# Fitting a helical minibinder to YbbN

A lone tyrosine stands among the leucines, valines, alanines and charged residues of a largely helical site on the target, the co-chaperone YbbN from Emiliania huxleyi.

Target sequence: DDQLSAAQDLVADLTKNHAADLEAPPAIAAVALAVDAPEGGRPVSELRLALEADRDDHAARYELAQRLLVSGEQADAIDELLLIVRRDKAWSDGAARLLLLKVFDALGSGHELTKKGRRRLSNFLNI

Starting minibinder, 65 residues: SKEKEARRALARMILILLIVLIDIVESMLKKAEKKGNKKEAKSARRLLKILKRRYRKIKRKLKKQ

Backbone model:
């Protein structure tokens, strides 16, 4: 509650002060994420331990993928999301598949991770 | 040029960060709507508009390069 409000104020302030500066968006996004935006905010090590205890903990795996994306570990994040799709493609209304598609769009069609990831996704979806 | 490629890579990283942030805030919105917290839901919707507009703007600029 207070965290959402604080994140909004910070993002709005940084956006207003840097509206014309296209170089500011990474700082704005990173700062917004740092304002306790992840609920529960578990470090990667705790998420991996949770997955060792229950490899079908799709919520933990999805959170791990988000943390990996934020840290720039895109290949590892894609691997985790694909594992959710392989094991339960309908989990959370298809959230893992939808996030994968957004990541591929952001990386671009020519990116090796996109080409490989789309092929793997198609295989797991039987299309 | 190397500088042009570095800017494109940075823009793609920004898009990925925005995707993750949008995903988190959408989850907060759903939670706020379930609890009936109108103030929190209104704030989350406003933030989503800003984030999605930023994403589209960067995407368009990246596409035109």

All structures and binding changes here are computed by a model, not measured. Each variant is built from the incumbent, the best design so far, and replaces it only if predicted binding improves.

## The polar patch around the target's Y62 and Q66

What does D23S/K31R, in the binder's first helix, do to the starting design?

Predicted binding is reduced. Binder D23 rests against target Y62 and hydrogen-bonds to both it and Q66, whereas serine keeps only the Q66 bond. R31 also drops the salt bridge from K31 to target E39. Either loss could matter.

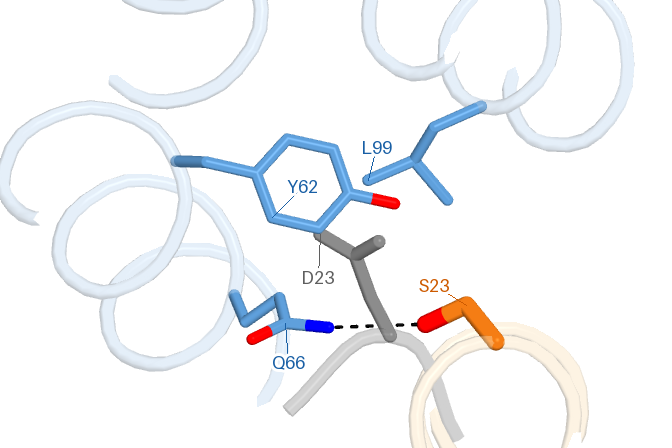
D23S is shown near target Y62 and Q66, with the old side chain gray, the new one orange and target residues blue. These views use one predicted model apiece and draw its polar contacts as dashes; the discussion ignores those that don't recur across predictions.

How does I24E/S43T fare, with a substitution in each helix?

It is predicted to weaken binding greatly. Originally I24 grazes target Q66, and the S43 backbone hydrogen-bonds to target Q8. The model cannot place the variant reliably, so no new contacts explain the result.

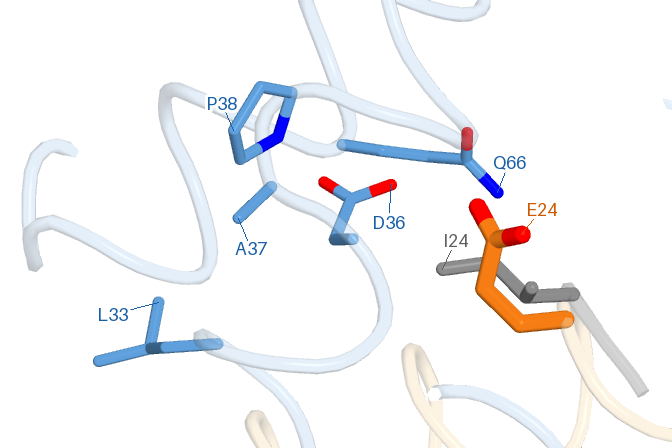
I24E is shown with target D36, A37 and Q66.

What about lysine at that first position, in I24K/M28R/I50A?

Predicted binding is improved, and this becomes the incumbent. K24 lies against target A32, V35 and Q66 and forms a salt bridge with target D36. Position 28 moves from target L4 to V35, while A50 only brushes target V11. Lysine's long stem and positive tip plausibly suit a nonpolar patch beside an acid, which might repel glutamate, but no substitution is tested alone.

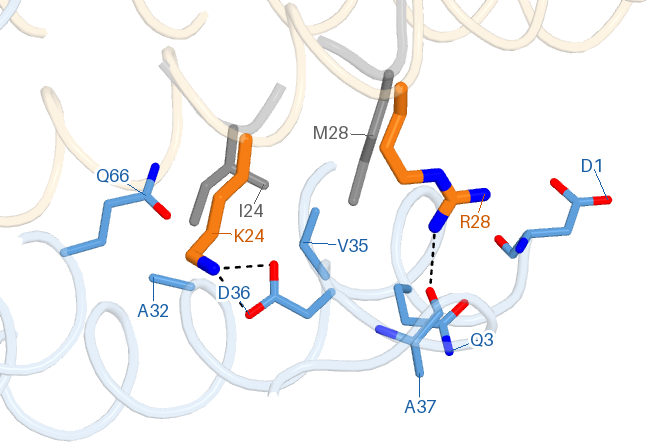
I24K/M28R is shown with target A32, V35, D36 and Q66.

## Along the target's N-terminal stretch

Does exchanging two leucines, in L10A/L47R, matter?

The pair is predicted to be neutral. Position 10 trades target L22 and P25 for A19, and R47 only skims the region where leucine met target A7, Q8 and V11. As the binder shifts, its M13 finds target I28, V70 and G72, perhaps compensating.

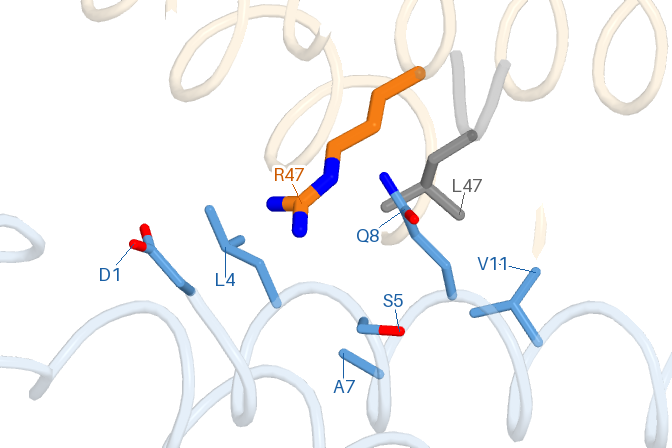
L47R is shown with target L4, Q8 and V11.

What follows from replacing three basic residues, in K31E/R54M/K59A?

By the model, this variant is far less likely to bind. Salt bridges from K31 to target E39 and from R54 to target D21 disappear, as does K59's hydrogen bond to the target's D105 backbone. Losing positive charge against an acidic surface is a likely cause, though the blame cannot be divided.

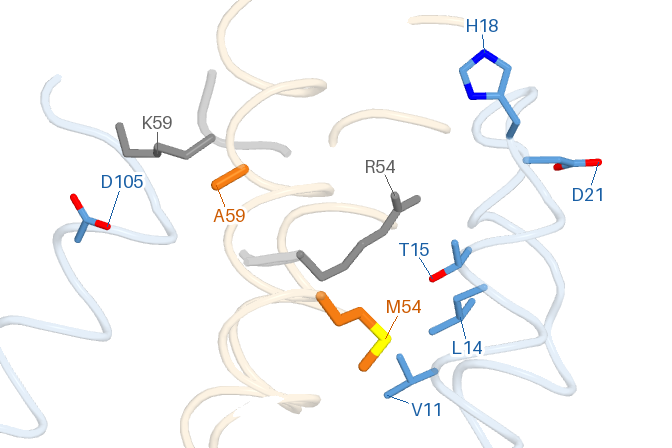
R54M/K59A is shown with target L14, D21 and D105.

How does L18Y, alone in the first helix, compare?

It is predicted to strengthen binding and is carried forward. The larger ring settles against target I28, which leucine hardly reached. Elsewhere, binder S43 and R54 gain hydrogen bonds to target Q8 and the L14 backbone, while binder Y55 loses its bond to target D105, so the benefit may be partly indirect.

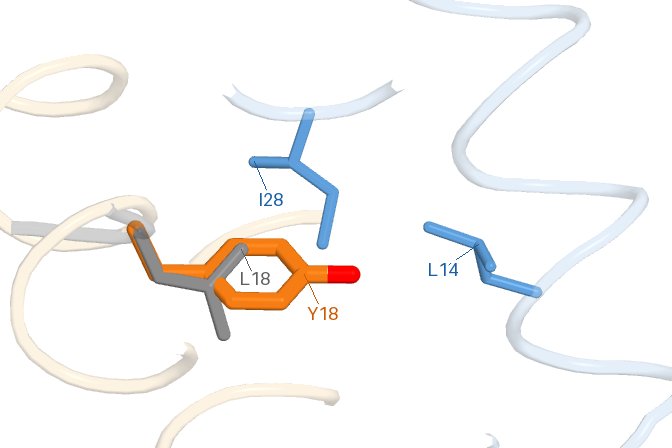
L18Y is shown with target L14 and I28.

What does R54M do by itself?

It is predicted to be deleterious. From the second helix, arginine leans on target L14 and hydrogen-bonds to its backbone. Methionine contacts target T15 instead, in a shifted pose. Its side chain cannot donate a hydrogen bond, which may explain the cost.

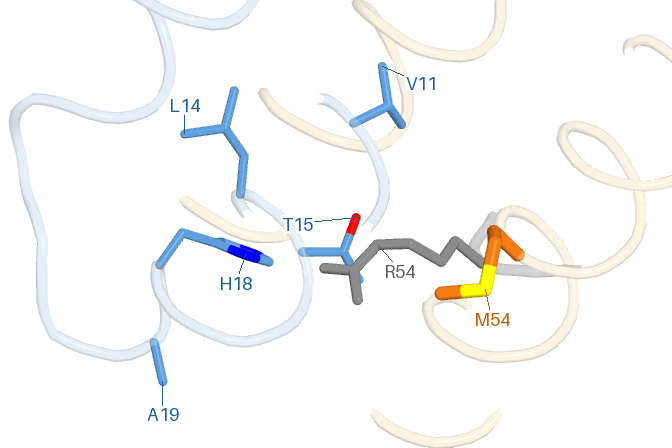
R54M is shown with target L14 and T15.

And if position 54 stays positive, in L21R/R54K/K59R?

Predicted binding is reduced. Position 21 leaves the nonpolar target residues V31, A32 and V35 for L33 and its backbone. K54 touches target P26 but lacks arginine's backbone bond, while R59 keeps the salt bridge to target D105 and adds a hydrogen bond. The binder moves off target P25, and the new contacts apparently fail to repay the losses.

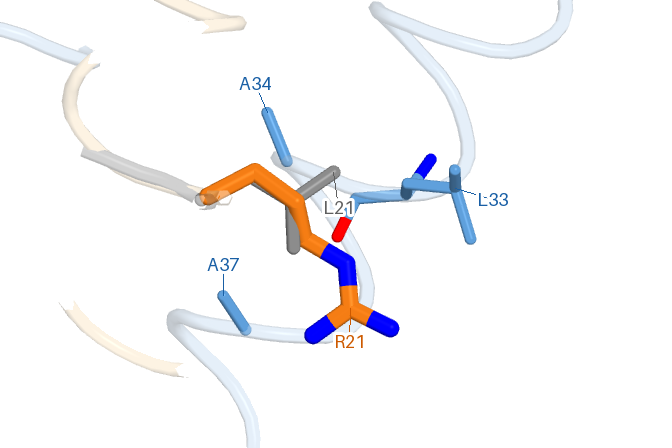
L21R is shown near target L33 and A34, with the old binder laid onto the new pose.

## The binder's first helix against the target's Q66

Can nonpolar, branched side chains serve, in A11V/D23I/L51I?

Predicted binding falls sharply. I23 touches target L99 but cannot make aspartate's hydrogen bonds to target Y62 and Q66. V11 gains target L22, position 51 loses target V11, and the pose changes. Together with the serine variant, this suggests that position 23 prefers aspartate, although neither isolates it.

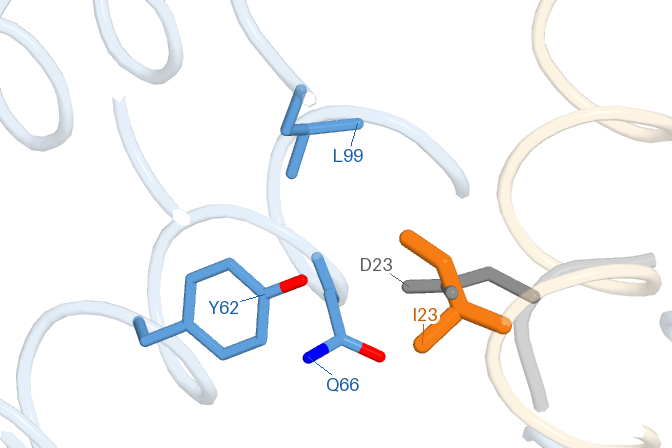
D23I is shown with target Y62, Q66 and L99.

What is the effect of R7N/K24R?

It is predicted to be strongly deleterious. R24 hydrogen-bonds to target Q66 but gives up lysine's contacts with target A32 and V35 and the D36 salt bridge. N7 loses only a glancing contact with target L22. Position 24 is thus the likelier cause, hinting that equal charge does not guarantee equal fit.

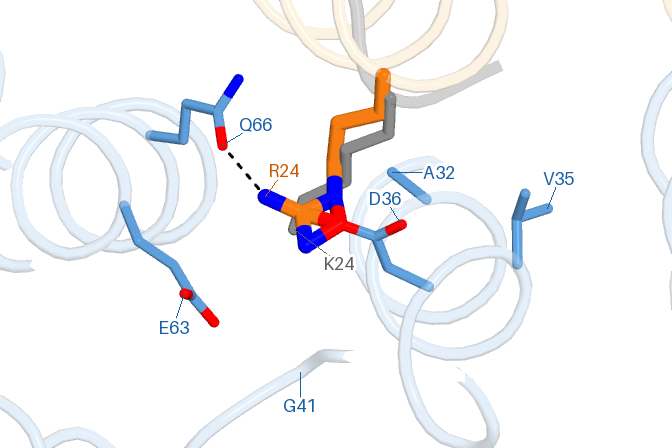
K24R is shown with target A32, V35, D36 and Q66.

## Around the target's L69 and L107

What happens with R12L alone?

The model predicts weaker binding. Leucine still lies against target L107, but arginine's hydrogen bonds to the target backbone at A106 and L107 vanish, and the binder shifts. Arginine probably anchors it through carbonyls exposed at the end of that target helix.

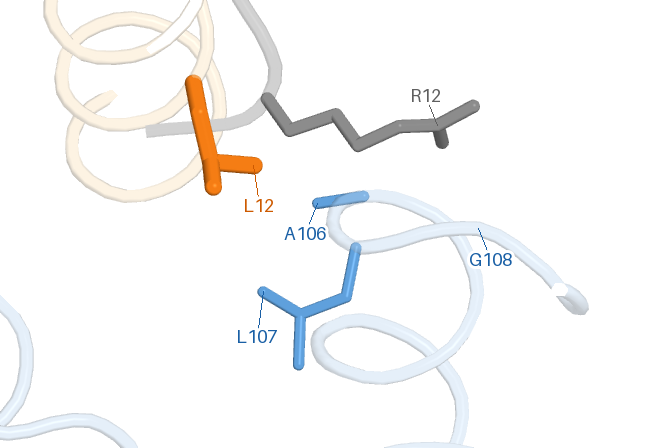
R12L is shown with target A106, L107 and G108.

How does the neighboring position respond, in M13Q/I19V?

The pair is predicted to be beneficial and joins the incumbent. Where methionine touched target P25, glutamine hydrogen-bonds to target Q74 and the L69 backbone. V19 retains isoleucine's contact with target K102. In the adjusted pose, binder R12 gains target H111 and binder I16 gains target V103. The amide's bonds are a plausible reason, but the two substitutions are not separated.

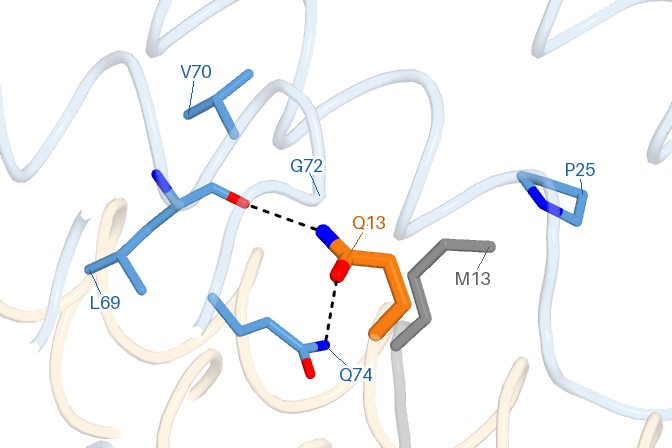
M13Q is shown with target P25, L69 and Q74.

Where does R12Y/K31E/Y55I leave the design?

It is less likely to bind, by the model. Y12 keeps contact with target L107 and H111 but, like leucine, makes no backbone bond. I55 loses tyrosine's hydrogen bonds to target D105 and the A106 backbone. K31 was only grazing target E39, so the missing bonds seem the better explanation.

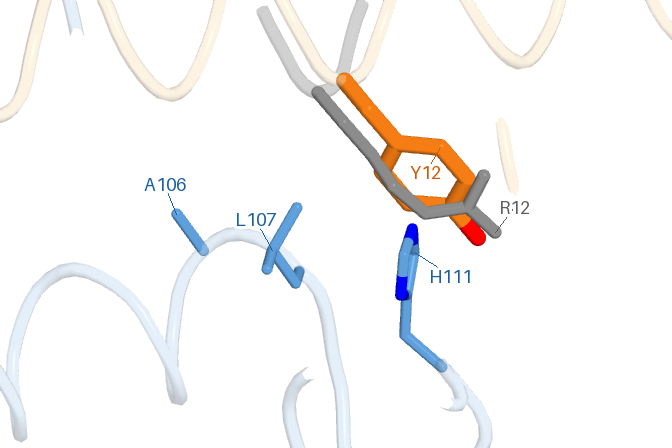
R12Y is shown with target A106, L107 and H111.

## The flank from the target's L14 to E39

What comes of Q13S/L21I?

Predicted binding is about unchanged, so the incumbent stays. The shorter serine loses glutamine's hydrogen bonds, and position 21 slides from target A30 and L33 to V31 and A32. Binder I14 and L17 regain target P25, which may offset the loss. Glutamine's bonds appear replaceable.

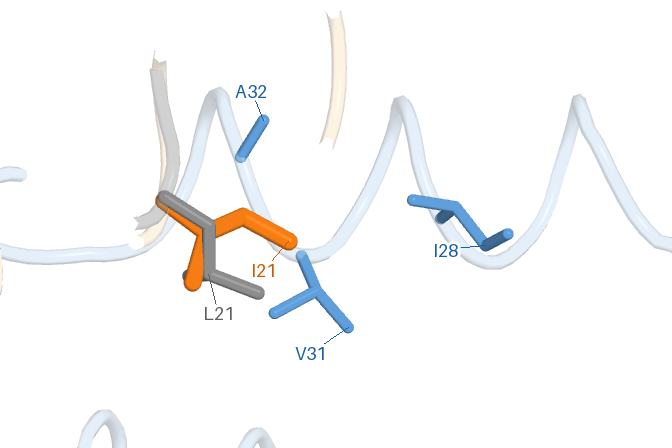
L21I is shown near target V31 and A32, with the old binder laid onto the new pose.

Does redistributing nonpolar bulk with A6I/L17I/L21A make a difference?

The model predicts essentially none. Position 6 stays off the target, I17 keeps target V31 but loses V70, and A21 keeps target A30 but loses L33. Binder L47 picks up target L33, possibly filling in.

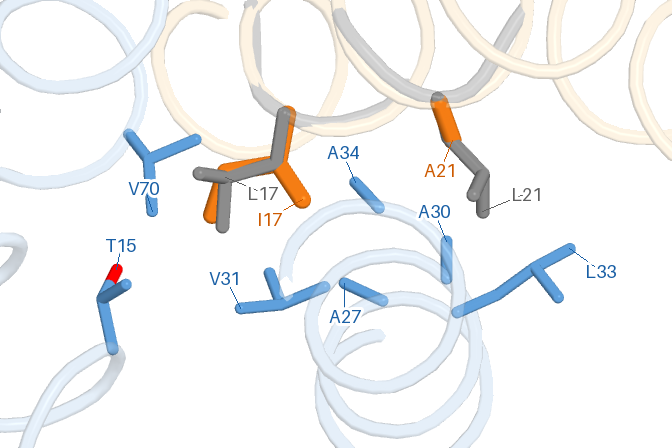
L17I/L21A is shown with target A30, V31, L33 and V70.

How about I22A/K31L, further along the first helix?

This variant is predicted to be neutral. I22 and K31 only brush target K102 and E39, respectively, and their replacements make no lasting contact. Although the pose shifts, these positions seem peripheral in this incumbent.

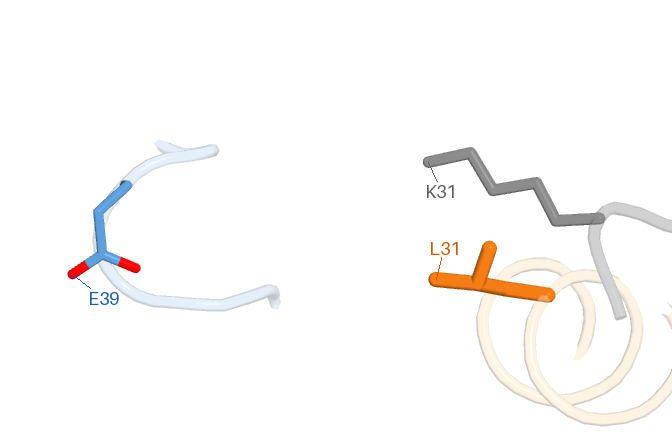
K31L is shown with target E39.

What does an aromatic ring do in L10Y?

Predicted binding stays level. Leucine contacts target L14, whereas tyrosine lies on target L22 and P25. The repositioned binder gains packing through its L17 but loses the salt bridge from its K57 to target E23, apparently an even trade.

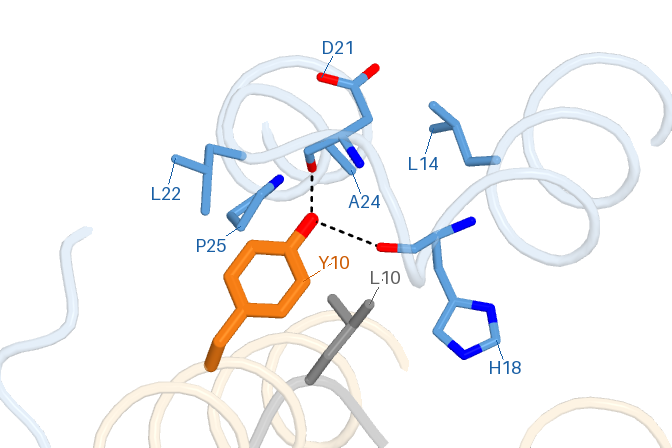
L10Y is shown with target L14, L22 and P25.

## The whole interface

The best design carries M13Q/L18Y/I19V/I24K/M28R/I50A, and its predicted binding is greatly improved over the start, with a confidently modelled interface.

Final sequence: SKEKEARRALARQILILYVVLIDKVESRLKKAEKKGNKKEAKSARRLLKALKRRYRKIKRKLKKQ

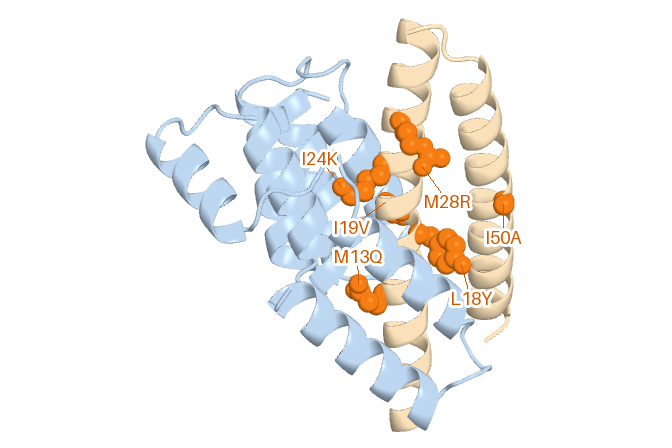
The final complex is shown with the target pale blue, the binder pale orange and side chains that differ from the start as orange spheres.

The predictions favor a first helix with a nonpolar face, where binder L15, I16, L17 and V20 cover target V31, L69, V70, V103, A106 and L107. That picture rests mainly on contacts, while tyrosine's advantage over leucine at binder position 18 is tested directly.

Around this face they favor polar anchors. Arginine at binder position 12 bonds to the target's L107 backbone, and arginine at 54 ends up paired with target E23; single substitutions support both. Combined variants point to aspartate at 23 for target Y62 and Q66, lysine at 24, and less firmly tyrosine at 55 and lysine at 59 near target D105. Glutamine fits at 13, though serine is tolerated alongside L21I.

Binder positions 10, 21, 22 and 31 accept some uncharged replacements. The predictions disfavor removing the hydrogen-bonding groups at 12, 23 and 54, stripping positive charge from the second helix, and the variants with glutamate or arginine at 24 or arginine at 21.